Interviewer: The target is an AB hydrolase-1 domain-containing protein from Leotiomycetes, possibly a single domain of it: MSTKPSEYQFMLEALATNTNGLLHEIGIANATIMGHSMGGMLAGRYALMFPAETNRLVMVDPLGLENCIRNYQQSTYYSGTWEDSYDVWVYMLLSIYEGPLGDRFAWNMAATTDMVFTQPIIYELPNLKMESLLVVGDKDNTAIGKAWAPEAVKPLLGHYEILGKQVSAPIPGCTLVEFPELGHSPQIQDPESFHTVLLNWLP

The starting minibinder has 73 residues: GLSEVQKFYLRVFRHLLRRRLPDLSPEEVEKYARYALKAINDPDPEDFTDEEKEFVEFMIEQARENGAFVILP

A model of the two together, with the target as the first chain:
Amino acid sequence: MSTKPSEYQFMLEALATNTNGLLHEIGIANATIMGHSMGGMLAGRYALMFPAETNRLVMVDPLGLENCIRNYQQSTYYSGTWEDSYDVWVYMLLSIYEGPLGDRFAWNMAATTDMVFTQPIIYELPNLKMESLLVVGDKDNTAIGKAWAPEAVKPLLGHYEILGKQVSAPIPGCTLVEFPELGHSPQIQDPESFHTVLLNWLP
Amino acid sequence: GLSEVQKFYLRVFRHLLRRRLPDLSPEEVEKYARYALKAINDPDPEDFTDEEKEFVEFMIEQARENGAFVILP
């Protein structure tokens, strides 16, 4: 039986609280929050935690739209328990920490992987209270930890052309914009099209 | 040259400046957008001129009055 490393005490909520605290320290009471990828997951968490202080929310190809641990559980039904799925998660984090990228990159990658893997936002997004914009590239196949997933699970992960529709549908006041030919970073791949979408949507 | 991420941030900053400060000239919009880009990339206040610092203080006051636009990393 493995245990979760204590230094991964976490963190998405703490990061959102720190951001909120900073805004209060400098006297800012309301904000439109935007983020991409990990920042999109953090932006979603912020808007869920501080809805009265969030004017609008913009998520660009956010992480956390699927539950990687639950997908692993489903794929290992014949071979294990929740604890087996948890051990895979711990093994993935240790592999990232001890990888060849060095200490700073290894820590940042491990922290990002841990937050995506253990703190998905998908189940809470229908509780959003403000106008939101979800931008996805339909060619985005990003799935943190996919390389370590069982082969039966890999085809199920990272289908943003499906995830965008599924996630936005139950969110009150969510506008979904899909870019059929763009991937994980639409704001970089076609900045003019992204800029037009964002500016037309902002008040 | 600017990275693609930095070019994206400049487009957002130019838009916000034009919307919130419509009397700025195109040259002023570009200058202040670059101050904003510098402020998010360089945490050392010793690298900032007095004009750059004054702009940052001004933008904080605008955010207090009108709400911020915050891009999370």
């Amino acid at each position: 039986m493995s245990t979760k490393p204590s230094e991964y005490q976490f963190m998405l909520e703490a990061l959102a609280t720190n951001t909120n605290g900073l805004l209060h320290e400098i006297g800012i009471a309301n904000a439109t929050i935007m983020g991409h990828s990990m920042g999109g997951m953090l932006a979603g968490r912020y808007a869920l935690m501080f809805p009265a202080e969030t004017n609008r929310l913009v998520m660009v190809d956010p992480l956390g739209l699927e539950n990687c641990i639950r997908n692993y559980q489903q794929s290992t039904y014949y071979s294990g328990t929740w604890e087996d799925s948890y051990d895979v998660w711990v093994y993935m984090l240790l592999s990232i920490y001890e990888g060849p990228l060095g200490d700073r990159f290894a820590w940042n990658m491990a922290a990002t992987t841990d937050m995506v893997f253990t703190q998905p936002i998908i189940y809470e997004l229908p509780n959003l209270k403000m106008e939101s914009l979800l931008v996805v590239g339909d060619k985005d196949n990003t799935a943190i930890g996919k390389a370590w997933a069982p082969e039966a699970v890999k085809p199920l992960l990272g289908h943003y052309e499906i995830l965008g529709k599924q996630v936005s549908a139950p969110i009150p006041g969510c506008t979904l914009v899909e870019f059929p030919e763009l991937g994980h970073s639409p704001q970089i791949q076609d900045p003019e099209s992204f800029h037009t979408v964002l500016l037309n949507w902002l008040p | 040259g600017l990275s693609e991420v930095q070019k994206f941030y400049l487009r957002v900053f130019r838009h916000l400046l034009r919307r919130r400060l419509p009397d700025l000239s195109p040259e002023e919009v570009e200058k202040y957008a670059r101050y904003a880009l510098k402020a998010i990339n360089d945490p050392d206040p010793e690298d900032f001129t007095d004009e750059e610092k004054e702009f940052v203080e001004f933008m904080i006051e605008q955010a207090r009055e009108n709400g911020a636009f915050v891009i999370l990393p």

Where do they meet?

Designer: A binder strand pairs with the target's strand around Thr32 to Met34, while the binder's first helix lies against target Ile188, Phe194, His195 and Leu199. All structures and outcomes here are predictions, untested by experiment. Each design is compared with the reference, the best so far.

Interviewer: In the model, does Phe8Gln+Arg64Gln+Ala68Arg+Leu72Lys tighten or loosen the complex?

Designer: It loosens it greatly, leaving no reliable pose. Binder Phe8, Ala68 and Leu72 all rest on hydrophobic target residues, with Leu72 against Ile33, Leu42 and Ala43. Polar or charged replacements probably suit these surfaces poorly, though no single substitution can be blamed.

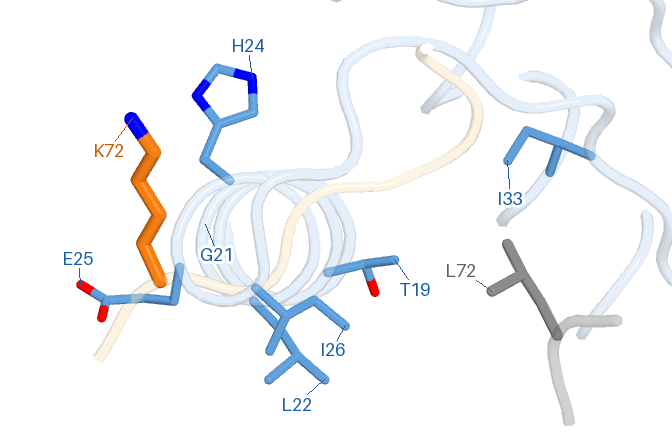
Leu72Lys is overlaid on the earlier pose near target Thr19, Leu22 and Ile33, with the old side chain gray, the new orange and the target blue. The close-ups each come from a single predicted structure, whose polar contacts are dashed; the text goes by what most predictions agree on, which may be fewer bonds.

Interviewer: Which way does Tyr9Arg+Leu16Met+Phe69Leu+Val70Leu shift predicted affinity?

Designer: Downward, with an uncertain pose. Binder residues 9 and 16 have no stable target contact, but Phe69 covers target Thr32, Met34 and Leu202, and Val70 meets Leu23 and Ile33. Leucine favors strands less than either, which may contribute.

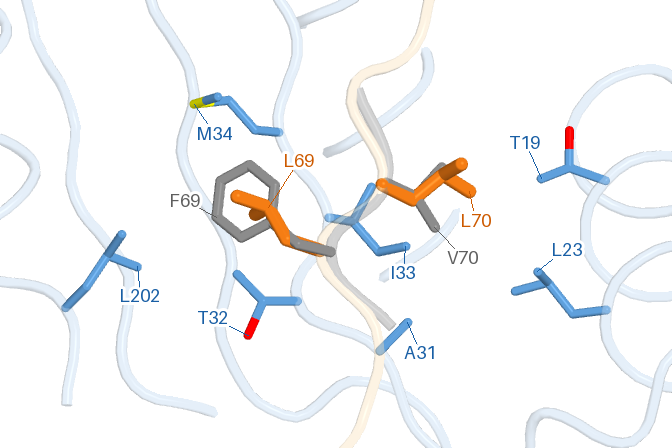
Phe69Leu+Val70Leu is shown with target Leu23, Thr32, Ile33, Met34 and Leu202.

Interviewer: Does Val70Ile weaken the modelled interaction?

Designer: No, it is essentially unaffected. Isoleucine, beta-branched like valine, keeps the backbone hydrogen bonds to target Thr32 and Met34 and the packing on Ile33, though not Leu23. The reference stays.

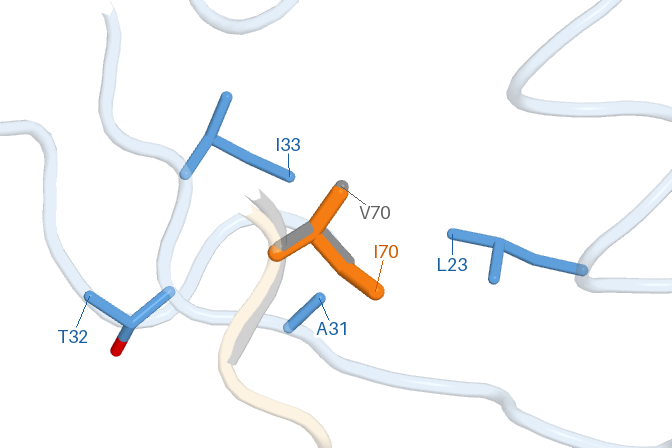
Val70Ile is shown with target Leu23, Thr32 and Ile33.

Interviewer: Is Leu72Met a predicted gain, a loss or neutral?

Designer: Neutral. In this binder loop, methionine keeps leucine's contacts and also reaches target Thr19, Gly39 and Tyr46. The wider reach brings no clear benefit, so the reference is unchanged.

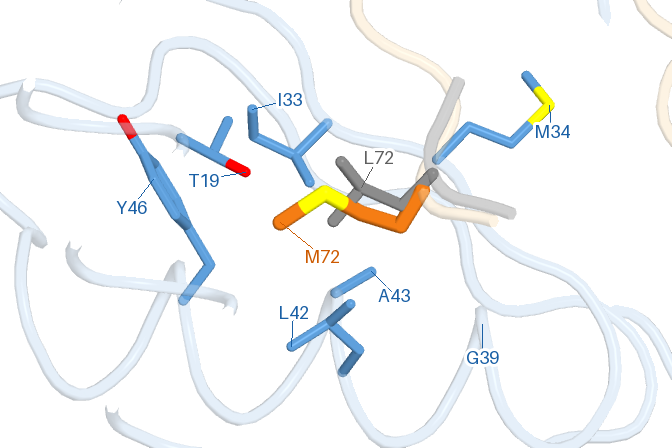
Leu72Met is shown with target Thr19, Ile33, Gly39, Leu42 and Tyr46.

Interviewer: Does Glu4Tyr+Phe8Leu+Leu16Phe+Leu72Met undermine what the reference does well?

Designer: No, it builds on it, with a large predicted gain, and becomes the reference. In the binder's first helix, Tyr4 adds target Gln187 to glutamate's contact with Ile188, and Leu8 adds Leu198 to Met34 and Phe194. Phe16 stays off the target, while Met72 again reaches Thr19 and Gly39. Methionine was neutral alone, so the helix substitutions probably matter, separately or in combination with it.

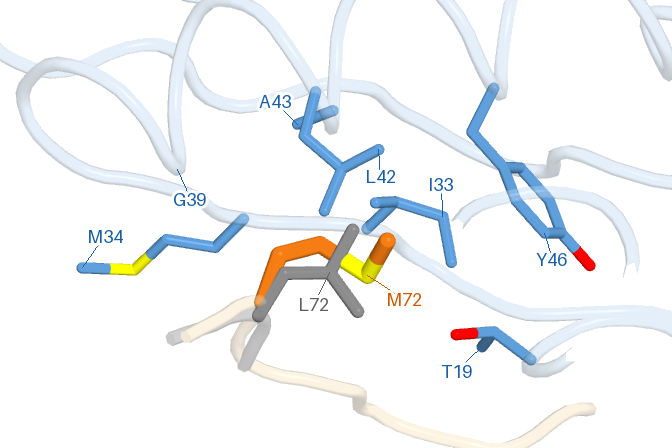
Leu72Met is shown with target Thr19, Ile33, Gly39, Leu42 and Ala43.

Interviewer: On this background, does Val70Ile reduce predicted affinity?

Designer: No, it leaves it about as is. Isoleucine keeps the strand pairing and packs against both target Leu23 and Ile33, so the extra methyl seems merely tolerated. The reference keeps valine.

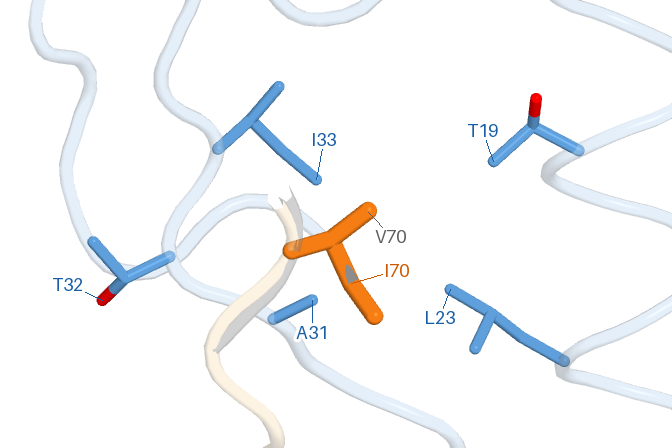
Val70Ile is shown with target Thr19, Leu23 and Ile33.

Interviewer: Does Ala68Met tighten or loosen the modelled complex?

Designer: It loosens it sharply, and no dependable pose emerges. Binder Ala68 sits against target Ile28 while its backbone bonds to Asn30 and Thr32. A longer side chain may interfere with that close approach.

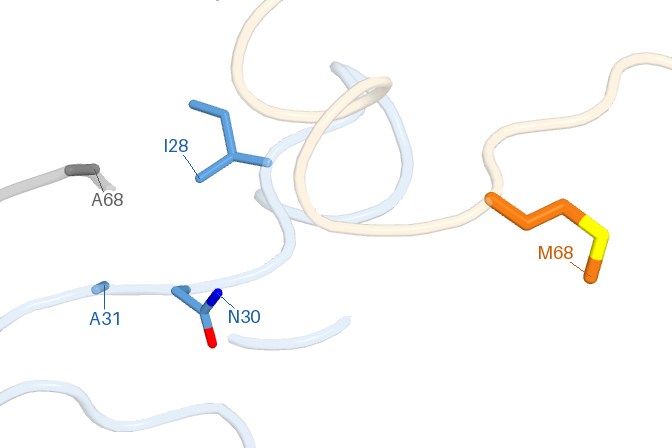
Ala68Met is overlaid on the earlier pose beside target Ile28, Asn30 and Ala31.

Interviewer: Where does His15Tyr+Ile40Val+Ala68Leu+Phe69Ser send predicted affinity?

Designer: Steeply downward, without a convincing pose. Binder residue 40 is off the interface, but His15 touches target Leu199. In the binder's strand, leucine enlarges position 68 and serine removes the ring covering target Met34 and Leu202. Any of these could contribute.

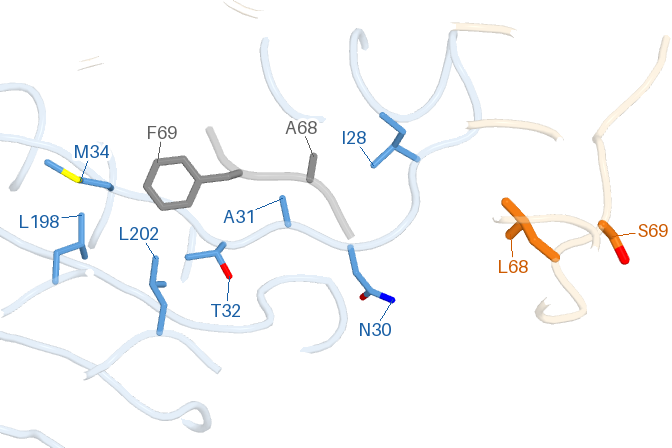
Ala68Leu+Phe69Ser is overlaid on the earlier pose near target Ile28, Thr32, Met34 and Leu202.

Interviewer: Does Arg19Trp weaken the predicted interaction?

Designer: Yes, severely, and the binder's placement becomes unreliable. Arg19, in its first helix, only grazes target Leu202 and Pro203 in this reference, too little to explain the drop. It does hydrogen-bond to Pro203's backbone in the starting design, so a flexible, positive side chain may suit this end of the target chain.

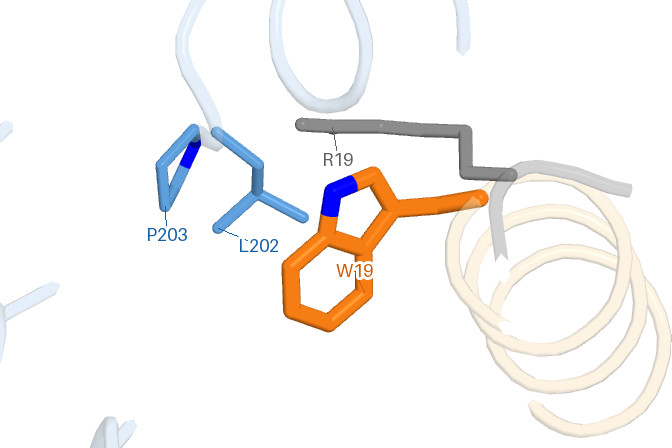
Arg19Trp is overlaid on the earlier pose beside target Leu202 and Pro203.

Interviewer: How would you label Val12Leu: gain, loss or neutral?

Designer: A predicted gain, and it becomes the reference. Binder Val12 brushes target Leu199, and leucine brushes Leu202 as well. Neighboring binder Arg11 gains Leu199, while Leu8 loses target Phe194. These contacts are modest; leucine's greater liking for helices may also help.

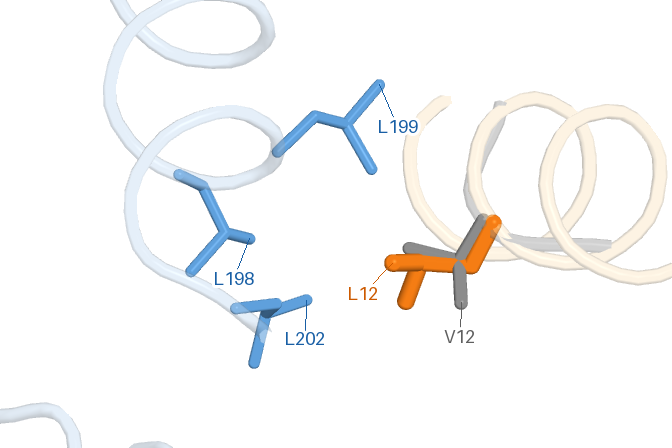
Val12Leu is shown near target Leu198, Leu199 and Leu202, with the old binder overlaid on the new pose.

Interviewer: Does Ala63Asn undermine the reference's modelled binding?

Designer: Yes, substantially. Ala63, in the binder's third helix, rests on target Ile28, and asparagine makes no lasting contact. Binder Arg64 also loses its hydrogen bond to target Ile26 and its contact with Gly27, and Arg11 leaves Leu199. A larger, polar group seems to unseat this corner.

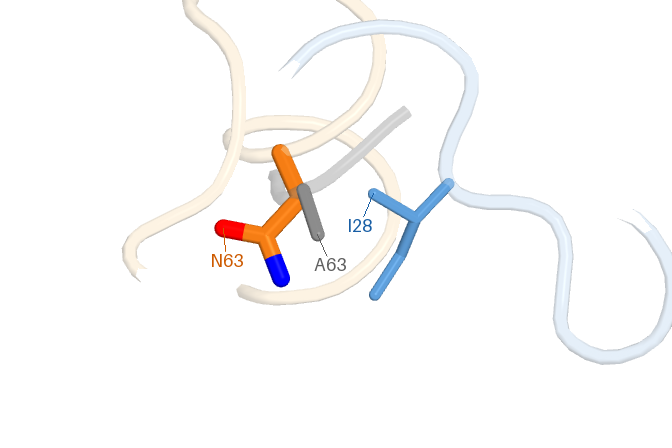
Ala63Asn is shown beside target Ile28.

Interviewer: Does Ala68Trp reduce predicted affinity?

Designer: Yes, it reduces it. Tryptophan keeps target Ile28 and the backbone bonds to Asn30 and Thr32, so the contacts don't explain the loss. It costs less than methionine did on the previous reference, so size alone is no full explanation either.

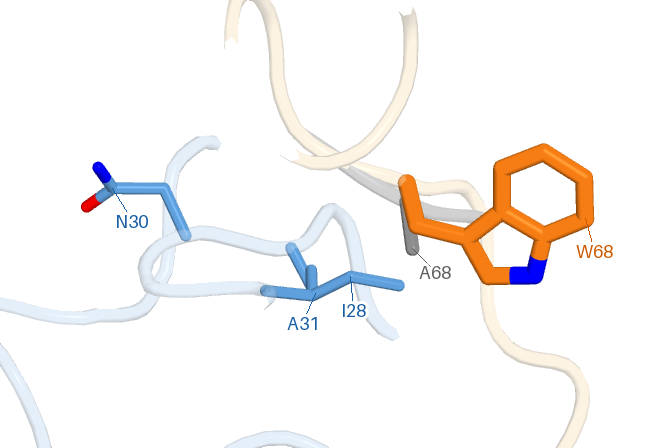
Ala68Trp is shown with target Ile28, Asn30 and Ala31.

Interviewer: Does Leu8Phe+Arg19Met+Asn41Lys+Ala68Trp tighten or loosen the predicted complex?

Designer: It loosens it greatly, and the pose is unresolved. Tryptophan already costs something alone. Here Met19 also removes the group that hydrogen-bonds to target Pro203, and Phe8 replaces the leucine against Met34 and Leu198. Binder residue 41 is off the interface. Their shares can't be separated.

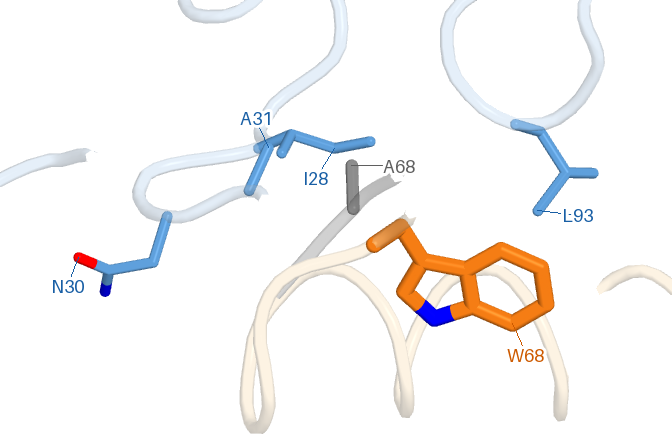
Ala68Trp is shown with target Ile28, Asn30, Ala31 and Leu93.

Interviewer: Which way does Tyr9Phe+His15Val+Ala68Tyr+Phe69Leu move expected affinity?

Designer: Far downward, with no trustworthy pose. Binder Tyr9 has no stable target contact, but the other substitutions alter side chains resting on target Leu199, Ile28 and Met34. Enlarging residue 68 and removing Phe69's ring are both plausible causes.

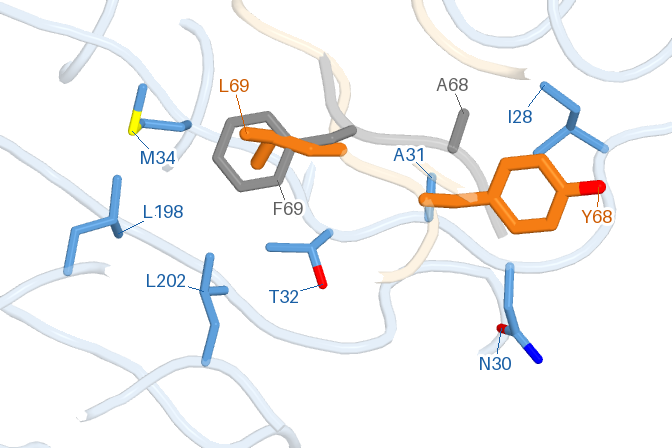
Ala68Tyr+Phe69Leu is shown with target Ile28, Thr32, Met34 and Leu202.

Interviewer: Does Tyr4Glu weaken the modelled interaction?

Designer: Yes, greatly. Restoring glutamate keeps target Ile188 but loses Gln187, although binder Leu8 picks up His195. This isolates tyrosine's value in the current reference. Its broad ring probably covers this patch better than a charged carboxylate.

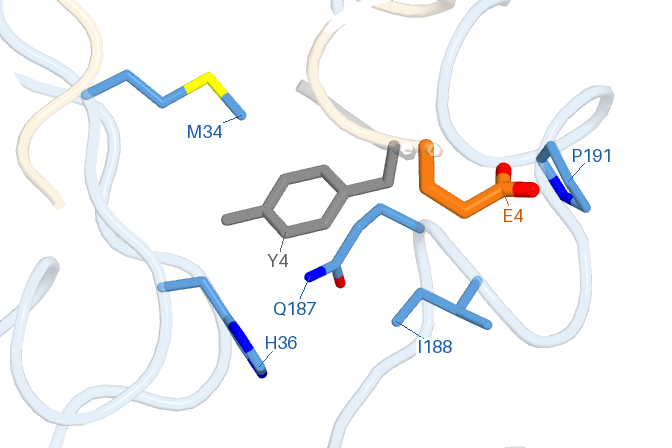
Tyr4Glu is shown with target His36, Gln187, Ile188 and Pro191.

Interviewer: Is Leu8Phe+Ile40Val+Asp42Asn+Met72Leu a gain, a loss or neutral?

Designer: A large predicted loss. The pose shifts, binder Phe8 trades target Leu198 for Phe194 and His195, and Arg11 loses Leu199. Binder Leu72 gives up Thr19 and Gly39, while residues 40 and 42 stay off the target. Since leucine and methionine performed alike earlier, Phe8 is a suspect, but it isn't isolated.

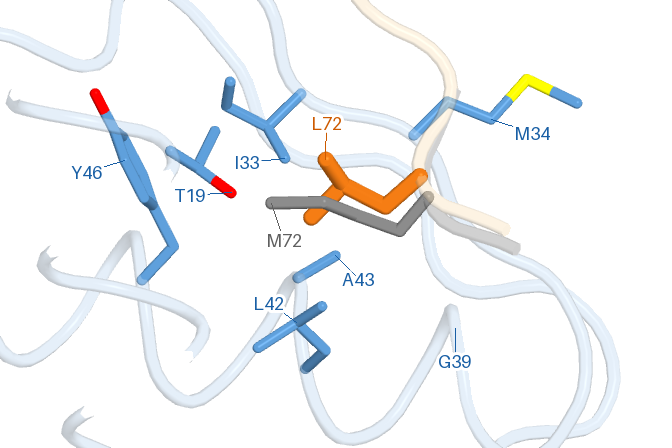
Met72Leu is shown with target Thr19, Ile33, Gly39 and Leu42.

Interviewer: Does Ile71Tyr undermine the reference's predicted binding?

Designer: Yes, it undermines it. Ile71, in the binder's strand, only skims target Met34, and tyrosine packs against it. But binder Leu8 loses target Leu198 and Arg11 loses Leu199, suggesting that the ring disturbs the helix's seating.

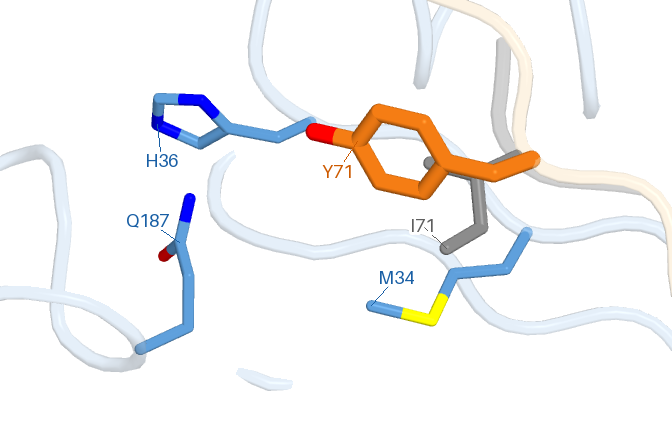
Ile71Tyr is shown with target Met34, His36 and Gln187.

Interviewer: Which design comes out best overall?

Designer: The one carrying Glu4Tyr+Phe8Leu+Val12Leu+Leu16Phe+Leu72Met, with a confidently modelled interface and far better predicted binding than the start: GLSYVQKLYLRLFRHFLRRRLPDLSPEEVEKYARYALKAINDPDPEDFTDEEKEFVEFMIEQARENGAFVIMP

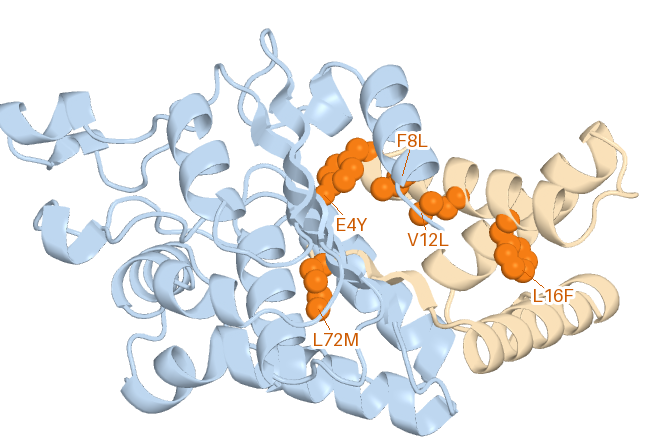
The final complex shows the target pale blue, the binder pale orange and the substituted side chains as orange spheres.

Interviewer: What does this target want from a binder?

Designer: The predictions favor a strand paired with target Asn30, Thr32 and Met34. That strand does best with alanine at binder position 68, valine or isoleucine at 70, and isoleucine rather than tyrosine at 71, followed by methionine or leucine at 72. Phe69 covers target Met34 and Leu202, though it is never changed alone. Nearby, small Ala63 rests on target Ile28 and Arg64 bonds to Ile26's backbone.

In the first helix, they favor aromatic Tyr4 against target Gln187 and Ile188, leucine at 12 and, less certainly, leucine at 8. Binder Arg11 forms a salt bridge with target Glu192, His15 meets Leu199, and Arg19 bonds to Pro203's backbone.

They disfavor larger side chains at binder positions 63 and 68, glutamate at 4, tryptophan at 19, and new contacts that come at the expense of the helix's packing on target Leu198 and Leu199.